# Fitting a nanobody to a GNAT family acetyltransferase

A surface that mixes charged and nonpolar side chains makes competing demands on a binder. Hydrophobic groups favor burial, while charged groups pay for losing their water unless they meet a suitable partner. The target here, an acetyltransferase (GNAT) family protein from Thermoactinomycetaceae, presents such a surface across its strands, helices and loops. The binder is a nanobody (VHH) of 123 residues.

Target sequence: MIQKLDIHNPEIAQKLLDIQIPAYQVEATIIGSTEIPHLQDTVEKIQSSNEMFFGYWEEKSLAGAISFLIESNVVDIHRLVVSPAYFRQGIGAKLLSFLLAKPIRTTKYIVHTGAKNIPAKRLYEKFGFKEIGQMEVAPNLSLSRLEKEVD

Starting nanobody: QVQLQESGGGLVQAGSSLRLACAATGSNFRDTFFGWYRQAPGKQRGMVAIILKGGSTAYADSVKGRFTISRDNAKNTVYLQMNSLKPEDTATYYCHAAVWLYDDGSTSSGHYWGQGTQVTVSS

This is the structural model for those sequences.
Amino acid sequence: MIQKLDIHNPEIAQKLLDIQIPAYQVEATIIGSTEIPHLQDTVEKIQSSNEMFFGYWEEKSLAGAISFLIESNVVDIHRLVVSPAYFRQGIGAKLLSFLLAKPIRTTKYIVHTGAKNIPAKRLYEKFGFKEIGQMEVAPNLSLSRLEKEVD
Amino acid sequence: QVQLQESGGGLVQAGSSLRLACAATGSNFRDTFFGWYRQAPGKQRGMVAIILKGGSTAYADSVKGRFTISRDNAKNTVYLQMNSLKPEDTATYYCHAAVWLYDDGSTSSGHYWGQGTQVTVSS
Repeated sequence: MIQKLDIHNPEIAQKLLDIQIPAYQVEATIIGSTEIPHLQDTVEKIQSSNEMFFGYWEEKSLAGAISFLIESNVVDIHRLVVSPAYFRQGIGAKLLSFLLAKPIRTTKYIVHTGAKNIPAKRLYEKFGFKEIGQMEVAPNLSLSRLEKEVD
Repeated sequence: QVQLQESGGGLVQAGSSLRLACAATGSNFRDTFFGWYRQAPGKQRGMVAIILKGGSTAYADSVKGRFTISRDNAKNTVYLQMNSLKPEDTATYYCHAAVWLYDDGSTSSGHYWGQGTQVTVSS
């Protein structure tokens, strides 16, 4: 069940952080870097975000989440995380499909992910995203930019 | 064509606080990744803090818990709040921007640096 997350409720924000940290630890292993910014998030930083959050619920457990901003008719995906306890159940694809199916007035979707995070890039590419380039944003941290145009 | 101008440096006593600012012009600020770097005499320029366009941050171990990077997209400004300053923090502090550049039919990336602002911490 995919539902909007009330991130201003500290219990919900903590549930998100509880899946986000382990999920990004797995990404850190894939890309070979331990200085991934999302690993240093806090409940307070999540609550102060202007992002819209949607969660995938397995009964009372938060299994995954997606977040994004909409700006100038562009949807910028900021997070797509799945709890490691729920890997290999297609939850990431379900969350991304849910976002793409929303009736949002937009001209394109963008996302940044680790340049070496091949599994994430393959997921986005399955949904019509194309990698347009890579950029080193910090020492030992390069990001790929992927875009999906909406016609 | 991105221009970065730092301000807020100065001479302070150990234990004091300073707030650096970096005004950015000539770019799509919201589609830009920012960082603060520093270079002490005789040392290489090192990363201090970075901030993603979504607000997530990372810090060098030597400043974690004492420094806070933030961004104000409405003012096109990036800040570094520096608390509990130590003599070891004495350096020239540089603002860095990593930005996507669009030229008709192509997309590339660019890296831009400010001229630096001096922070001196006396014991």

Every structure and binding outcome below is computed, and none has been measured. Residues are numbered sequentially along each chain, not by an antibody scheme. Each candidate is made from and compared with the current lead, which is initially the starting nanobody.

## Candidate 1: R30D

R30D in the binder is predicted to weaken binding greatly. Arg30, in CDR1, lies against Glu71 on a target strand and forms a salt bridge with it. With aspartate there, the model finds no reliable binding mode. The likely cause is that an attractive pair becomes two neighboring negative charges. The mutation is dropped.

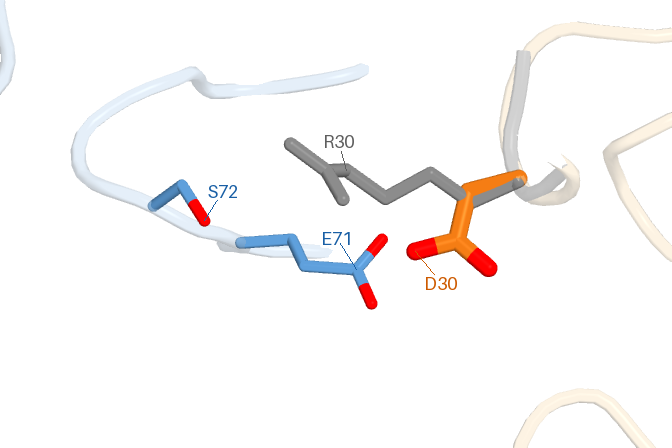
R30D overlaid on the earlier pose near target Glu71 and Ser72, with the old side chain gray, the new one orange and target residues blue. Only one of the repeated predictions is pictured each time, with dashes for its possible hydrogen bonds; the text counts only contacts that most of the models share.

## Candidate 2: R30E

R30E probably brings a large loss in predicted affinity. Glutamate reaches one methylene farther than aspartate, but it too would confront target Glu71 with a like charge, and the complex is again uncertain. Extra length does not seem to compensate for the reversed charge, so Arg30 stays.

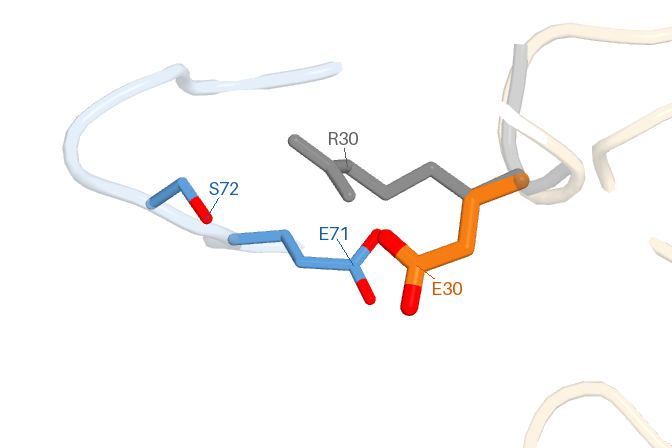
R30E overlaid on the earlier pose near target Glu71 and Ser72.

## Candidate 3: D31H

Under D31H, the interface is expected to become weaker. The binder's Asp31, also in CDR1, forms a salt bridge with target Arg145. Histidine instead hydrogen-bonds to target Glu71 and Asp76 and rests against the latter. In CDR3, Tyr102 also loses its hydrogen bond to Arg145, and Thr107 leaves target Ile132. The new bonds apparently cannot repay these losses, and Asp31 is kept.

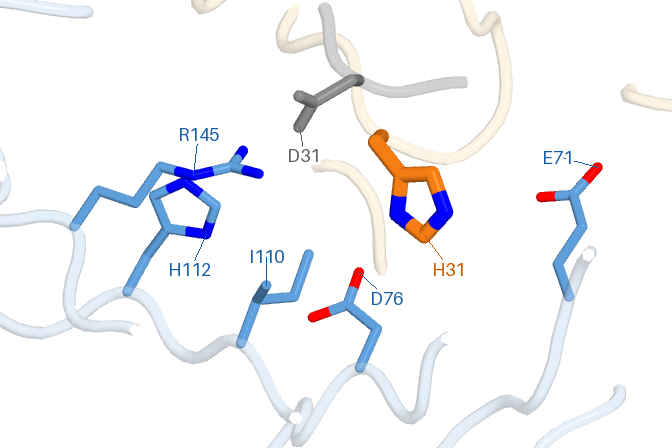
D31H with target Glu71, Asp76, Ile110, His112 and Arg145.

## Candidate 4: F33L

Consider F33L. Relative to the current lead, the predicted affinity is sharply lowered. Phe33 of CDR1 sits against a largely nonpolar patch formed by target His112, Met135, Val137 and Leu143. Leucine is hydrophobic too, but smaller and branched, and this candidate has no dependable placement on the target. The patch may need the broad, flat face of a ring. Phe33 stays.

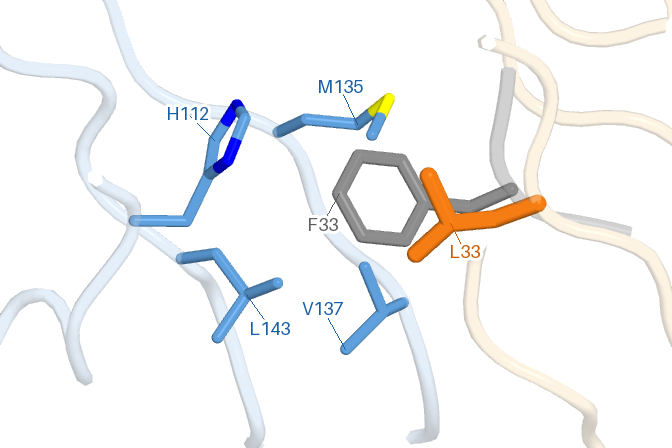
F33L with target His112, Met135, Val137 and Leu143.

## Candidate 5: F33M

With F33M, predicted affinity is severely compromised. Methionine is flexible and might adapt to the same patch, yet no convincing complex emerges. A slender chain probably covers less of the surface than phenylalanine and gives up more freedom in doing so. The current lead is unchanged.

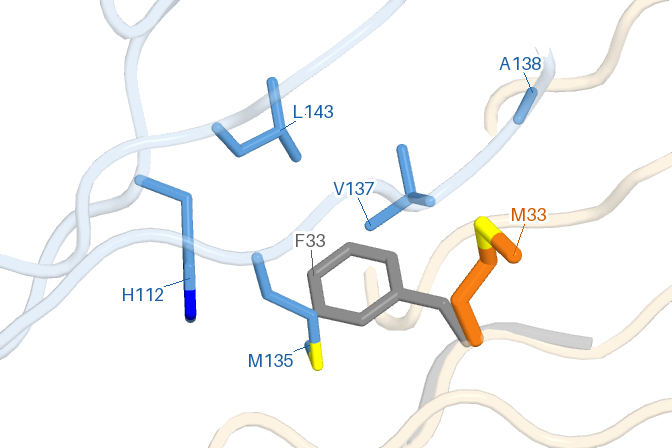
F33M overlaid on the earlier pose near target His112, Met135, Val137, Ala138 and Leu143.

## Candidate 6: G110S

G110S appears highly detrimental to modelled binding. The binder's Gly110, in CDR3, has no persistent contact with the target, yet serine here leaves the docking uncertain. Contacts do not explain this result. Glycine may allow a backbone shape that the loop needs, and it is retained.

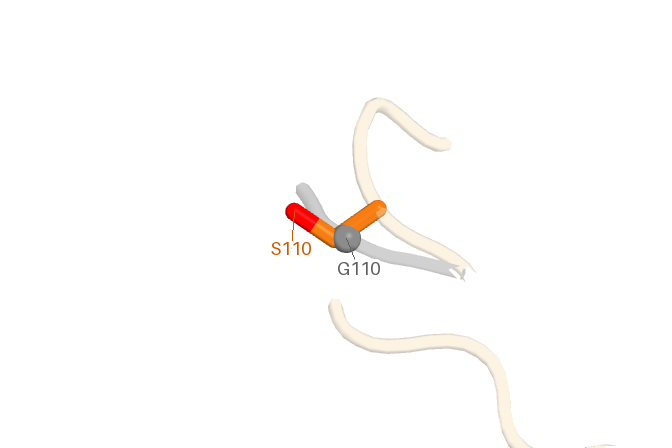
G110S overlaid on the earlier pose, with no target residue close enough to draw.

## Candidate 7: L52D, Y102R and H111K

Together, L52D, Y102R and H111K are predicted to weaken binding. Leu52 of CDR2 rests on Pro37 in a target helix, whereas aspartate only grazes Pro37 and His38. In CDR3, Arg102 gives up the tyrosine's hydrogen bond to target Arg145 and finds no lasting partner. Lys111 forms a salt bridge with target Glu136, which histidine only brushed.

Other contacts shift too. The binder's Met47 and Ile50 meet target Glu35, and Ala58 meets Gln40, while Arg30, Phe33 and Met47 lose their packing against Glu71, His112 and Pro139, respectively. This candidate alone cannot assign the loss to any one mutation, and the set is discarded.

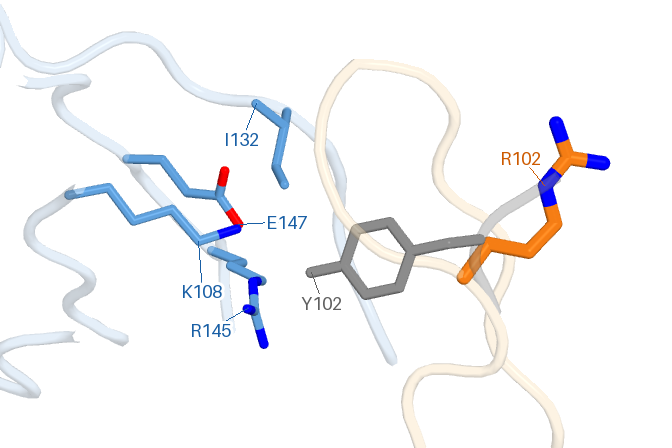
Y102R with target Lys108, Ile132, Arg145 and Glu147.

## Candidate 8: L52D

For L52D alone, the likely result is a large loss in predicted affinity. The model no longer settles on a trustworthy complex. Target Pro37 offers a nonpolar ring that suits leucine but gives a carboxylate nothing in exchange for its water. The milder loss in the preceding candidate suggests that the accompanying mutations partly offset this one. Leu52 stays.

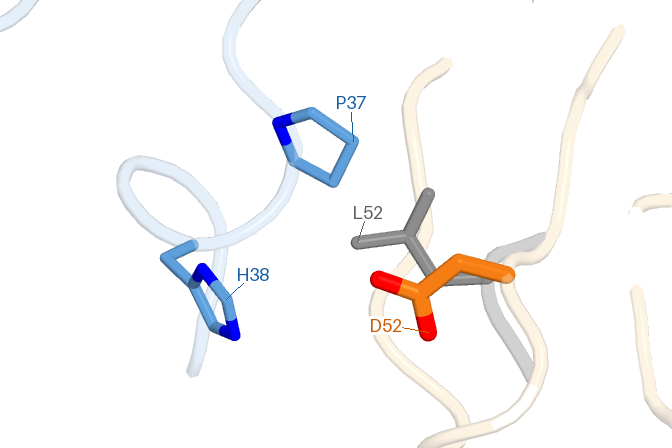
L52D overlaid on the earlier pose near target Pro37 and His38.

## Candidate 9: I50N, K53R and Y102R

Under I50N, K53R and Y102R, the interface is expected to become stronger. In CDR2, Asn50 only skims target Pro37 and Ala138, where isoleucine made close contact. Arg53 preserves the lysine's salt bridge to target Asp76, along with its hydrogen bond and packing to His112. In CDR3, Arg102 exchanges the hydrogen bond to target Arg145 for a salt bridge with Glu147, although it lies near the positive Lys108 and Arg145. The binder's His111 also settles against Glu136, while Ser56 loses its packing on His38.

The new salt bridge may contribute, but Arg102 did not form it in candidate 7, and none of these mutations is tested alone. All three are carried into the new lead.

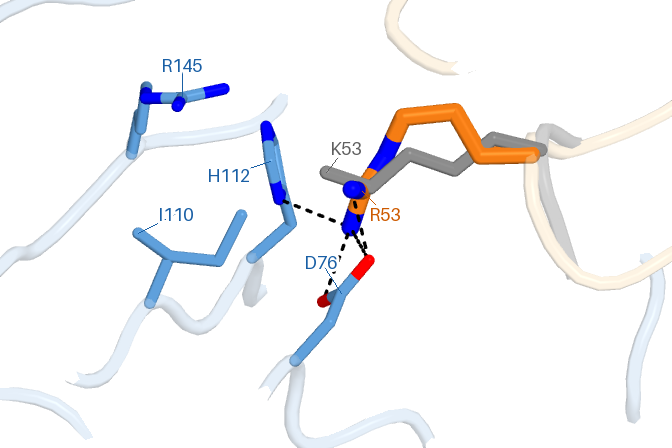
K53R with target Asp76, Ile110, His112 and Arg145.

## Candidate 10: R30F, G54W and S109D

Consider R30F, G54W and S109D together. Predicted affinity falls far below that of the current lead. Phe30 still touches target Glu71 but cannot form the salt bridge. Trp54 in CDR2 lies against target His78 and His112, where glycine had little contact, and Asp109 in CDR3 touches Met135 as serine did. The binder's Leu52 gains contact with Val137, but hydrogen bonds from Ser56 to target Asp41 and from the Tyr59 backbone to Gln40 disappear.

Losing the Glu71 pairing fits the earlier results at position 30, though the bulky tryptophan or the new charge could also be responsible. None of the three is kept.

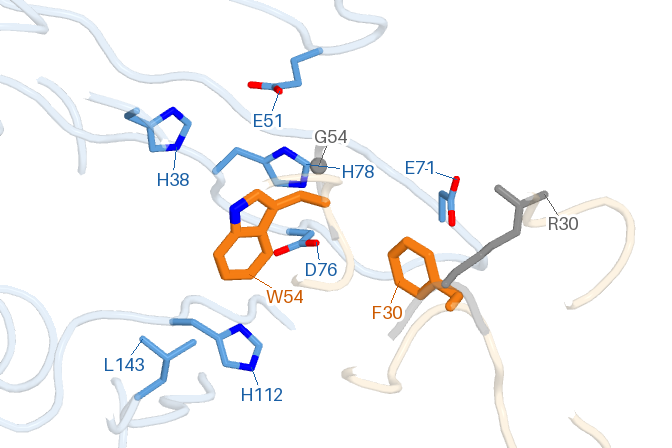
G54W and R30F with target residues including Glu71, His78 and His112.

## Candidate 11: L52D

With L52D on the updated lead, predicted affinity is compromised. Aspartate makes only glancing contact with target Pro37 and His38 in place of leucine's close fit on the proline. The binder's Arg30 also loses its packing against Glu71, and Ser56 its hydrogen bond to Asp41. The penalty is smaller than on the starting nanobody, but it again suggests that Pro37 prefers a nonpolar neighbor. Leu52 is retained.

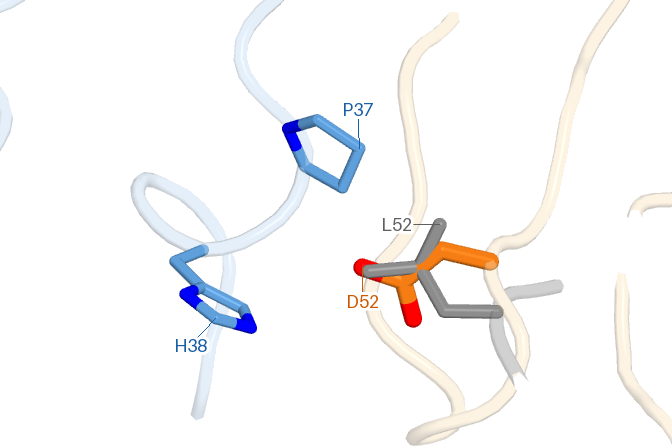
L52D with target Pro37 and His38.

## Candidate 12: Y59N

Y59N appears beneficial to modelled binding. This CDR2 position hydrogen-bonds to target Gln40 through its backbone, so the bond survives the replacement of tyrosine. The framework residue Met47 gains contact with target Ala138. A small adjustment in how the binder sits may be involved, but the contacts offer no direct role for the asparagine side chain. Y59N joins the current lead.

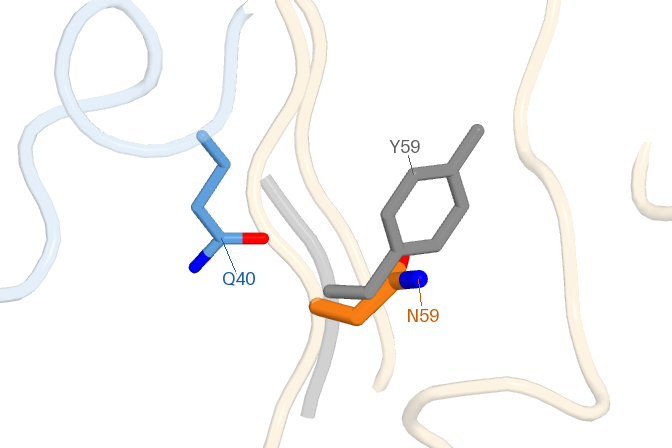
Y59N with target Gln40.

## Candidate 13: F33M

F33M in the updated binder is predicted to weaken binding greatly. This time the complex can be examined: Met33 reaches target His112, Val137 and Leu143 but loses phenylalanine's contact with Met135. A new hydrogen bond from the binder's Arg53 to the backbone of target Ile77 does not make up the difference. The result supports the inference that the ring spans this patch better than an aliphatic chain, and Phe33 stays.

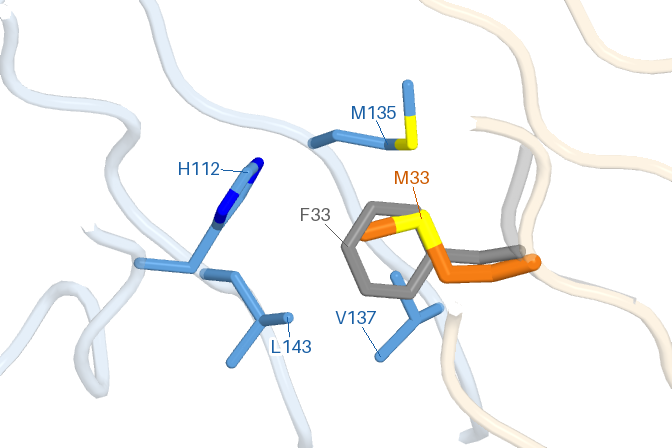
F33M with target His112, Met135, Val137 and Leu143.

## Candidate 14: T57A

T57A probably brings a gain in predicted affinity. Thr57 in CDR2 hydrogen-bonds to Lys45 on a target helix, while alanine only lightly touches Pro37, Gln40 and Asp41. However, Lys45 now bonds to the backbone of the binder's Gly55, and Asn50 closes onto target Ala138. The smaller side chain may let the loop settle more favorably while the lysine still has a partner. T57A is carried forward.

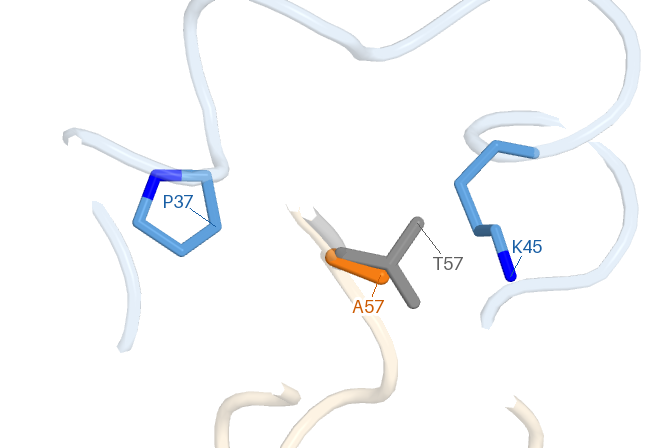
T57A with target Pro37 and Lys45.

## Candidate 15: A98P

Under A98P, the interface is expected to become much weaker. Proline preserves the contact that Ala98 of CDR3 makes with target Met135, and the losses appear elsewhere. The binder's Asp31 loses its salt bridge with Arg145, Tyr37 leaves Pro139, and Asn50 leaves Ala138. Proline restricts the backbone and lacks an amide hydrogen, so it may distort the base of the loop and shift the binding face. Ala98 is kept.

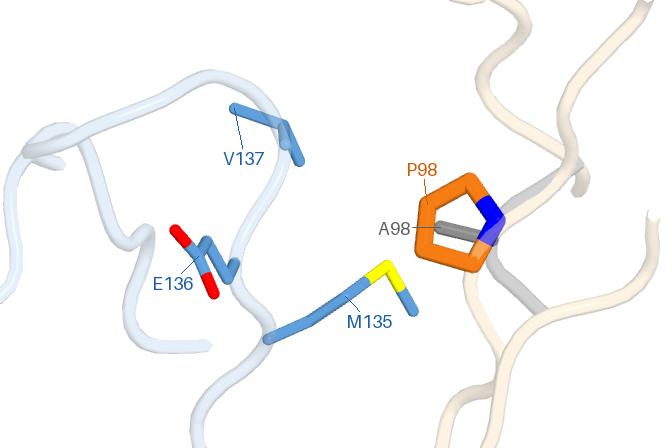
A98P with target Met135, Glu136 and Val137.

## The resulting design

The best design overall is candidate 14, which carries I50N, K53R, T57A, Y59N and Y102R. Its interface is modelled with confidence, and it is predicted to bind far better than the starting nanobody.

Final sequence: QVQLQESGGGLVQAGSSLRLACAATGSNFRDTFFGWYRQAPGKQRGMVANILRGGSAANADSVKGRFTISRDNAKNTVYLQMNSLKPEDTATYYCHAAVWLRDDGSTSSGHYWGQGTQVTVSS

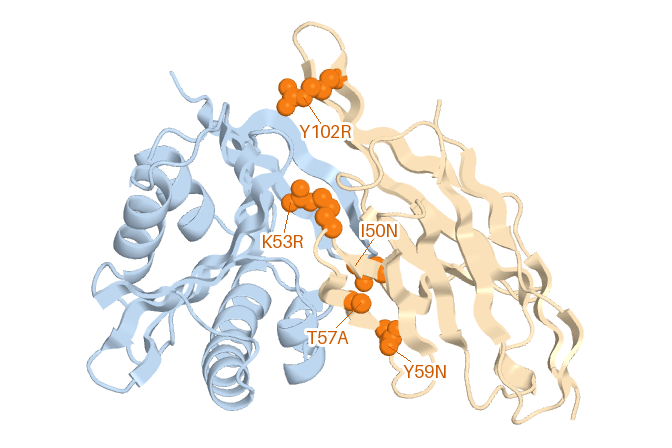
The whole final complex, with the target pale blue, the binder pale orange and side chains that differ from the start as orange spheres.

## What this target wants from a binder

The predictions favor an aromatic ring at binder position 33, spanning target His112, Met135, Val137 and Leu143, and a nonpolar side chain such as leucine at 52 against Pro37. The binder's Trp100 also lies across His112, Gly133 to Met135 and Arg145, although no mutation tests it.

Around these contacts, the models favor complementary charges: binder Arg30 for target Glu71, and Asp31 for Arg145. The best design also pairs Arg53 with Asp76 and Arg102 with Glu147, though their benefit is seen only jointly with Asn50. Near target Gln40 and Lys45, the binder's backbone supplies hydrogen bonds, and the smaller Ala57 and Asn59 are preferred to the original residues.

The predictions argue against acidic residues at binder positions 30 and 52, histidine at 31, and leucine or methionine at 33. They also favor leaving Ala98 and Gly110 in place, since proline and serine, respectively, may disturb the shape of CDR3.